User: The target is a 2Fe-2S ferredoxin from Gammaproteobacteria.

Target sequence: MAKIIFKRGDETFDINMPEGARVVHAAHKLKLPEIPADCRGQCQCGTCHVHVDPSWLDKINPMDLDSMELFLLERSKNYDEKYSRLSCEIYITEKLDGLTLNLVDDNIKK

Starting minibinder: SKEEFNEVLREMLEKLKELLKKIKKLLRSSSSTSAEFESALREYRSMFRSFKRYVKANEDEHDDDNPIYKELIRVYFKAKRSLRKLKKKVESQ

Predicted complex (target, then binder):
Amino acid sequence: MAKIIFKRGDETFDINMPEGARVVHAAHKLKLPEIPADCRGQCQCGTCHVHVDPSWLDKINPMDLDSMELFLLERSKNYDEKYSRLSCEIYITEKLDGLTLNLVDDNIKK
Amino acid sequence: SKEEFNEVLREMLEKLKELLKKIKKLLRSSSSTSAEFESALREYRSMFRSFKRYVKANEDEHDDDNPIYKELIRVYFKAKRSLRKLKKKVESQ
């Protein structure tokens, strides 16, 4: 189990997740509007954008295989070269207990 | 035209589904090799480069809510995850 922490400004939301889950699954269990359950609840169409807290960047799995994640992130409203990841691409391990993500408003309608 | 754009996307989707079937067959096989993994990975990368170029070249016709585009993205993620599993399988042999 690892505690996954999402921040929306001063608000904090957390949930304990088993190893092998993905960060997007934590967001869906918390029903966070920033990370909707599009693509049949899989968040597989680029809607799971988060900024990784700077203290956690070196501890999460790197972008894998090719630039698929990057292609989708570069098209996003709040893309940040340093901190942006798709939460569906971050795999939870026990080492990530306390992993902190900042929510972005890409998918929030105004 | 948007109809022509969609038809090209459907063709890309069919080719990608064939690649996914190939990767899944390799995952089920007891004798899959690193060479077969590398071949599937090269095909995946080639298809993804073509897909990215086509979308960028046709931004006027493109809409992120296009259901064919969304299905392509879903299948690309499935293929990527299947390739990750295949890599682990061939490395453990």

Reply: All structures and outcomes here are computed, with no laboratory measurement behind them.

User: In the first trial, is R81H predicted to gain or lose affinity relative to the starting design, our initial template?

Reply: Neither, by prediction. On binder helix 3, R81 sits near the target's like-charged R22, while histidine only grazes target Q44. Removing that apparent repulsion brings no benefit, so the template stays.

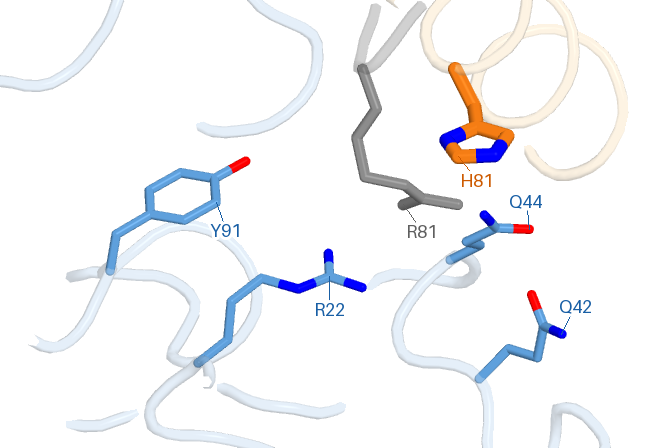
R81H near target R22 and Q44, with the old side chain gray, the new one orange and target residues blue. The close-ups each come from a single predicted structure, whose polar contacts are dashed; some don't hold up in repeat predictions, and the text doesn't count them.

User: What is the net effect of F51Q+R81V?

Reply: A large predicted loss. F51, on helix 2, brushes target F71, but the variant has no reliable pose. Glutamine may suit that greasy spot poorly, though either mutation could be responsible.

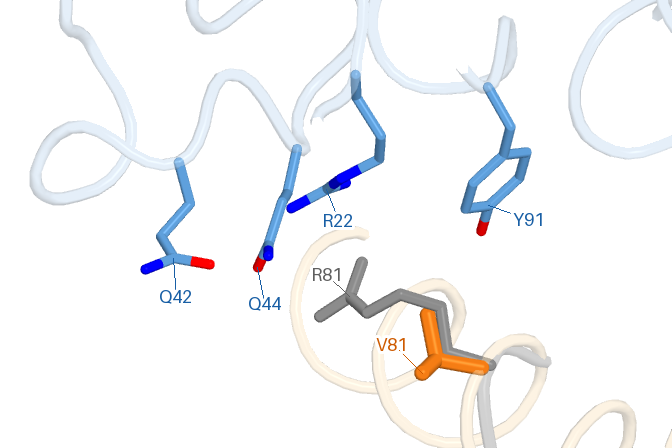
R81V laid onto the template's pose, near target R22, Q42, Q44 and Y91.

User: Is I73V predicted to do better or worse than the template?

Reply: Better, as modelled, and it becomes the template. On helix 3, isoleucine packs against target C45, M68 and L72, whereas valine meets Q44 and M68. Binder K52 also gains a salt bridge to target D66. The smaller side chain may let the helices settle more comfortably.

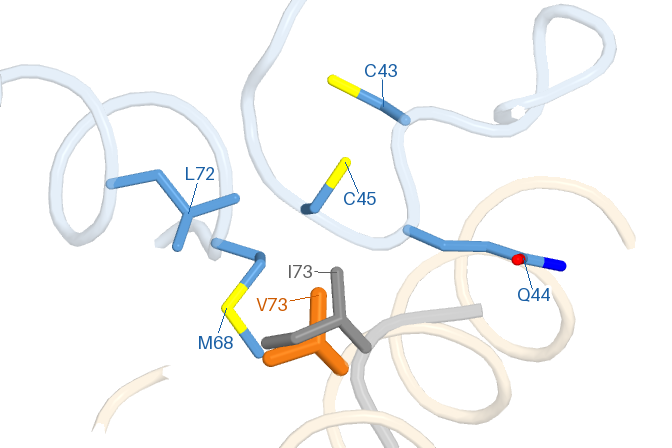
I73V among target Q44, C45, M68 and L72.

User: Would K80R be expected to raise or lower binding?

Reply: It is expected to lower it sharply. Both side chains reach from helix 3 to form a salt bridge with target E89. Binder F51 loses target M68, while binder R84 gains a hydrogen bond to target Y91. These shifts don't explain so large a drop.

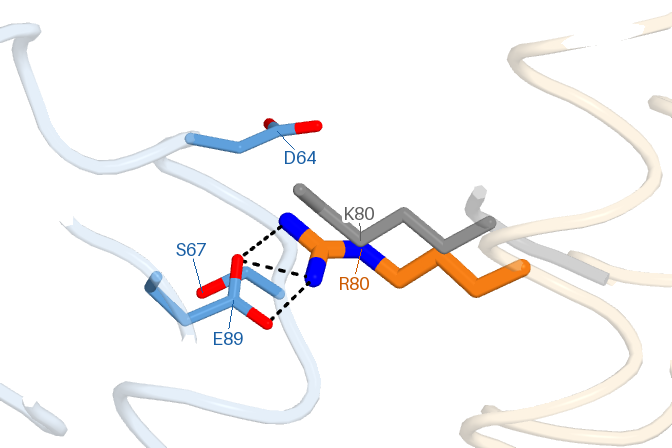
K80R beside target D64, S67 and E89.

User: Does K52M+Y76E gain or lose predicted affinity?

Reply: It loses much of its predicted affinity, and no dependable pose emerges. In the template, K52 on helix 2 pairs with target D66 and lies against F71, while Y76 on helix 3 rests on target M68. Methionine cannot keep the salt bridge, but the two effects can't be separated.

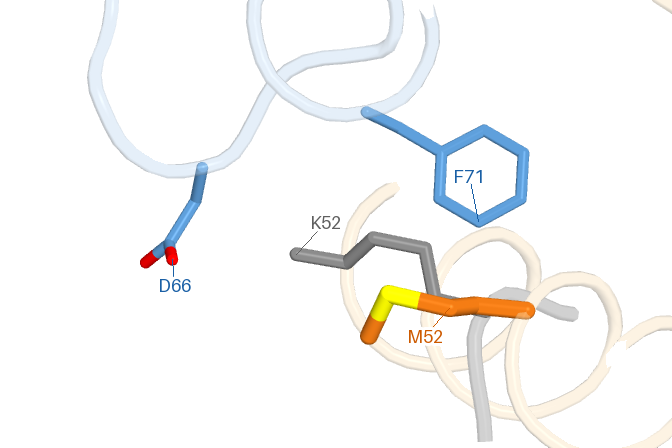
K52M with target D66 and F71.

User: What is the net effect of V73M?

Reply: A large computed loss. Methionine keeps target Q44 but trades M68 for F71 and L72. Binder R84 gains salt bridges, while binder F48, F51 and K52 lose contacts. The longer side chain probably pushes the binder out of position.

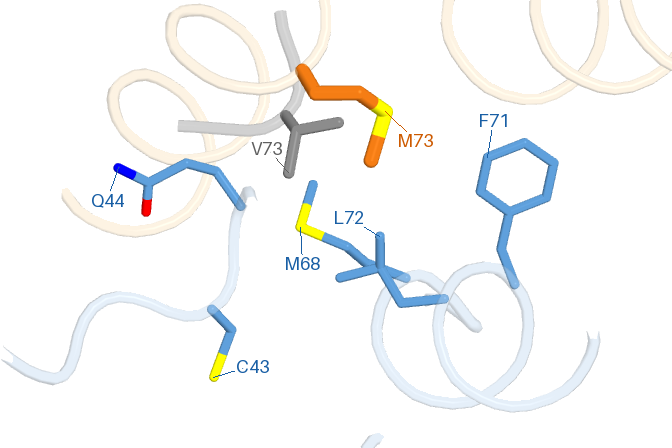
V73M among target Q44, M68, F71 and L72.

User: Would K52E+Y69V be better or worse?

Reply: Worse, in the prediction. E52 still touches target F71, but loses the D66 salt bridge and sits near the target's negative E74. On helix 3, V69 loses tyrosine's light contact with target F71, L72 and R75. Charge repulsion is a plausible cause, though it isn't isolated.

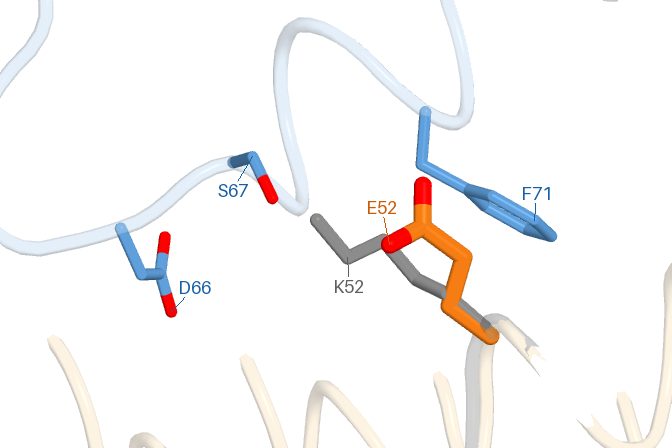
K52E near target D66, S67 and F71.

User: Is F48M predicted to raise or lower binding?

Reply: It is expected to leave it unchanged, so the template stays. On helix 2, methionine keeps phenylalanine's packing against target S67 and M68, though not D66. Binder R45 gains a salt bridge to target D64 as binder K52 loses its own. An aromatic ring seems optional here.

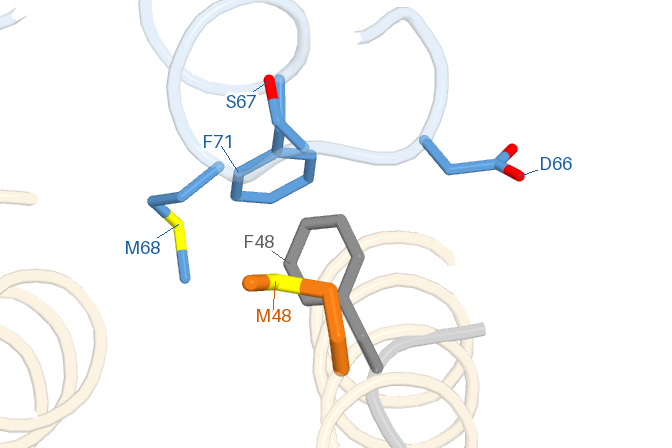
F48M beside target D66, S67 and M68.

User: Does R49A+Y69T gain or lose computed affinity?

Reply: Neither is predicted, and it isn't kept. Position 49, on helix 2, has no stable contact either way, and T69 gives up tyrosine's glancing ones. Even losing the salt bridge from binder E59 to target R75 appears tolerable.

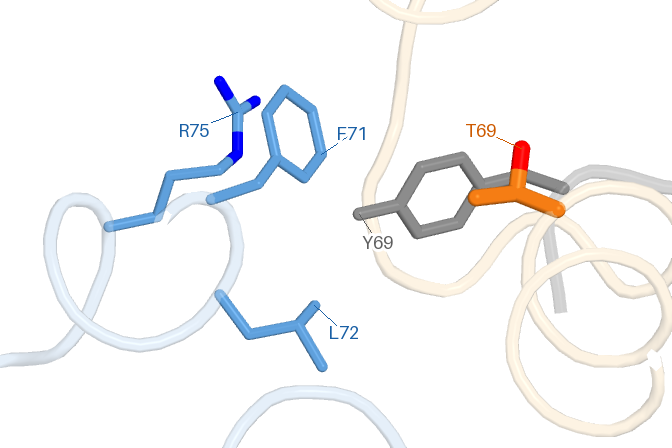
Y69T near target F71, L72 and R75.

User: What is the net effect of F77L?

Reply: A predicted loss. From helix 3, F77 spans target C43, M68, L72 and E89, while leucine reaches only M68. It is hydrophobic too, but apparently too small to fill the space.

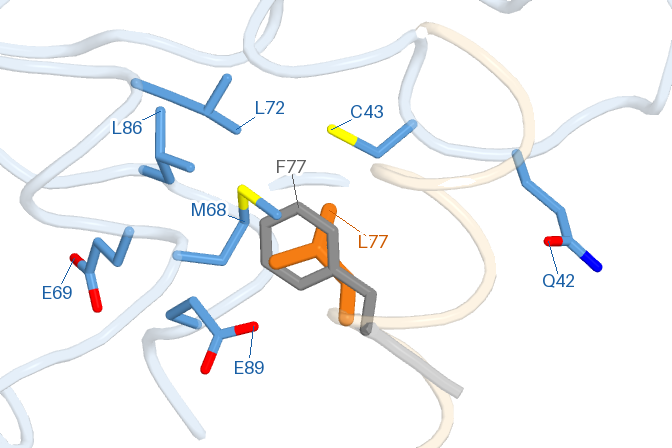
F77L among target C43, M68, L72 and E89.

User: Would I68V+V73I be better or worse?

Reply: Worse, as computed. Position 68, on helix 3, makes no lasting target contact either way. I73 recovers its original contacts with target C45, M68 and L72. The drop agrees with the earlier preference for valine at 73, although I68V may contribute.

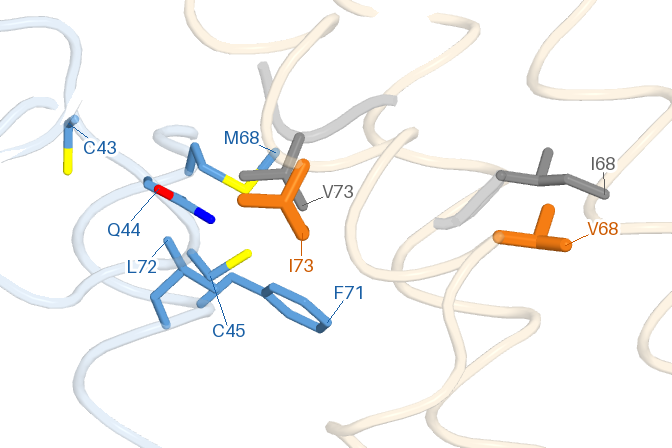
I68V+V73I with target Q44, C45, M68 and L72.

User: Would F77R+R81K be expected to raise or lower binding?

Reply: It is predicted to lower it. R77 keeps target M68, hydrogen-bonds to the C43 backbone and forms a salt bridge with E89, but loses L72. Binder K80 switches from target E89 to D64, and K81 has no steady partner. The polar contacts may be a poor substitute for the ring's packing.

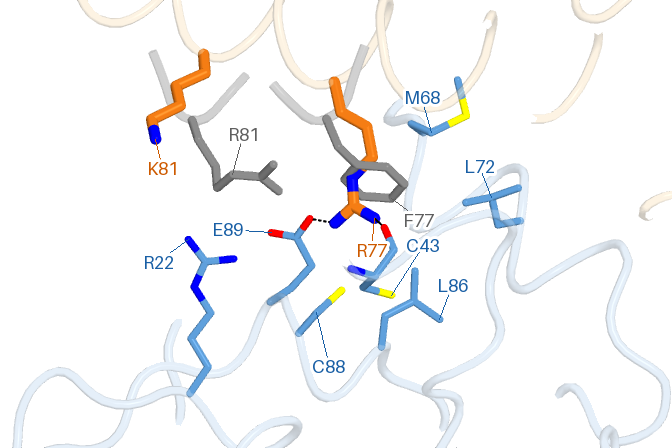
F77R+R81K with target R22, C43, M68, L72 and E89.

User: Does R45K+Y69F gain or lose modelled affinity?

Reply: It gains predicted affinity and becomes the template. On helix 2, K45 drops arginine's faint contact with target D66. F69 packs against target F71, which tyrosine only skimmed, and binder K70 now meets target C45. Losing the hydroxyl may help the ring nestle in, but neither mutation is tested alone.

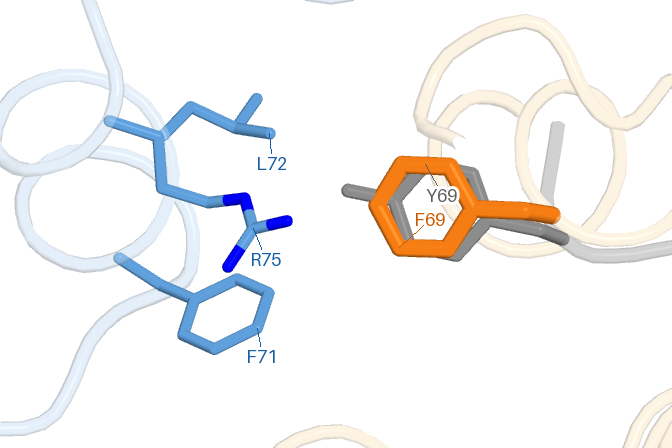
Y69F beside target F71, L72 and R75.

User: What is the net effect of E59N+Y76F?

Reply: A modelled loss. In the loop before helix 3, N59 gives up the salt bridge to target R75, while F76 rests on target M68 as tyrosine did. That bridge was lost earlier without apparent cost, so the cause is uncertain.

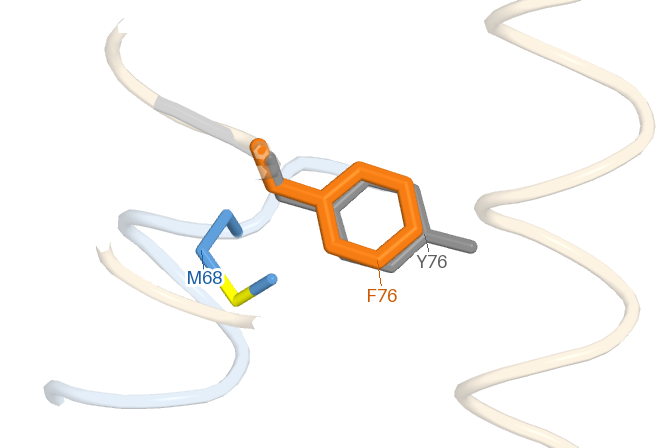
Y76F against target M68.

User: Would F77L be better or worse on the current template?

Reply: Much worse, by prediction. Leucine again holds only target M68, giving up L72 and E89, and binder R74 approaches the target's like-charged R40. The large ring seems to matter in both backgrounds.

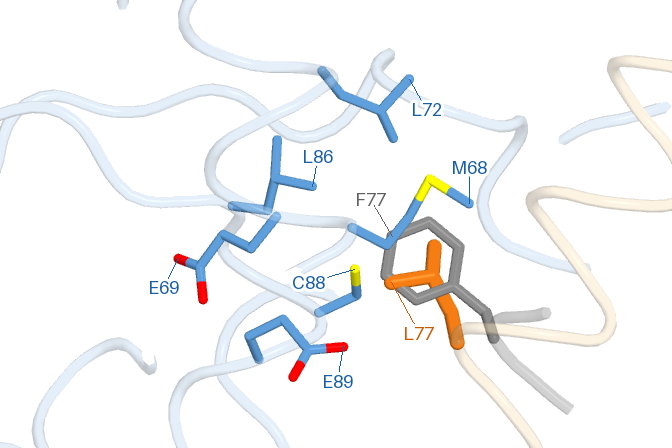
F77L among target M68, L72, L86 and E89.

User: Is K56L+Y76D predicted to raise or lower binding?

Reply: It is expected to raise it, and both mutations are kept. On helix 2, L56 only brushes target F71, where lysine packed, and D76 still touches target M68. Binder F51, F77 and K80 gain packing on target F71, L86 and E89 respectively, while binder K52 loses its salt bridge. Smaller side chains may let their neighbors seat better, though neither mutation can be credited alone.

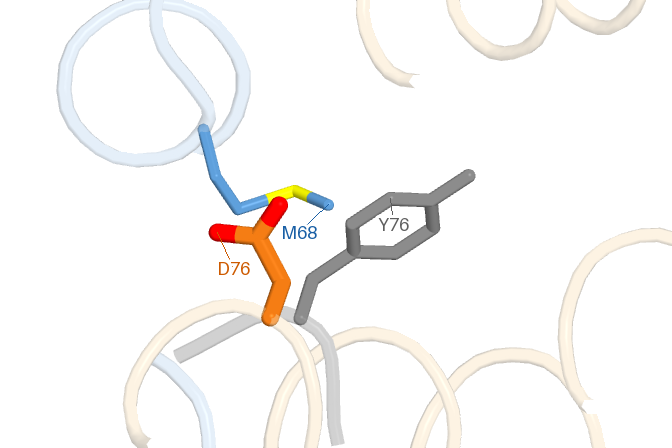
Y76D against target M68.

User: Which design is best overall?

Reply: This last template, carrying R45K+K56L+Y69F+I73V+Y76D. It is predicted to bind far better than the start, with a confidently modelled interface.

Final sequence: SKEEFNEVLREMLEKLKELLKKIKKLLRSSSSTSAEFESALREYKSMFRSFKRYVLANEDEHDDDNPIFKELVRVDFKAKRSLRKLKKKVESQ

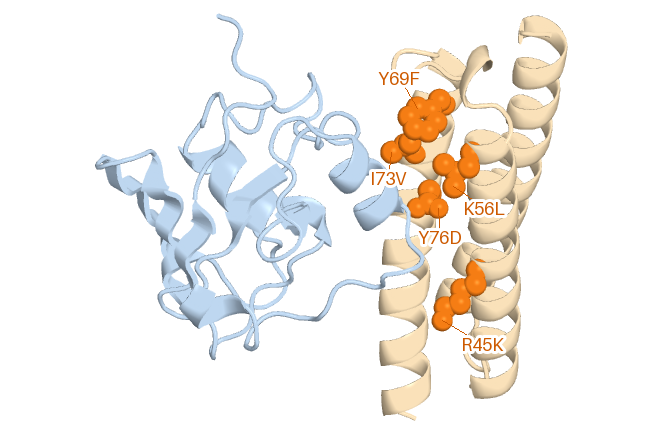
The final complex, with the target pale blue, the binder pale orange and the changed side chains as orange spheres.

User: What does this target want from a binder?

Reply: The predictions favor hydrophobic packing around target M68, F71 and L72, supplied by binder F48, F51, V55, F69, V73 and F77. Single mutations give the firmest guidance: compact valine at 73, phenylalanine over leucine at 77, and lysine over arginine at 80, facing target E89. Position 48 accepts methionine, and 81 accepts histidine. At the edges, binder R49 pairs with target D66 and binder D64 with target R75, though those bridges aren't tested alone.

The predictions argue against longer side chains at 73 and shrinking the ring at 77. Less certainly, since these come from paired mutations, they discourage glutamine at 51, arginine at 77 and replacing the lysine at 52.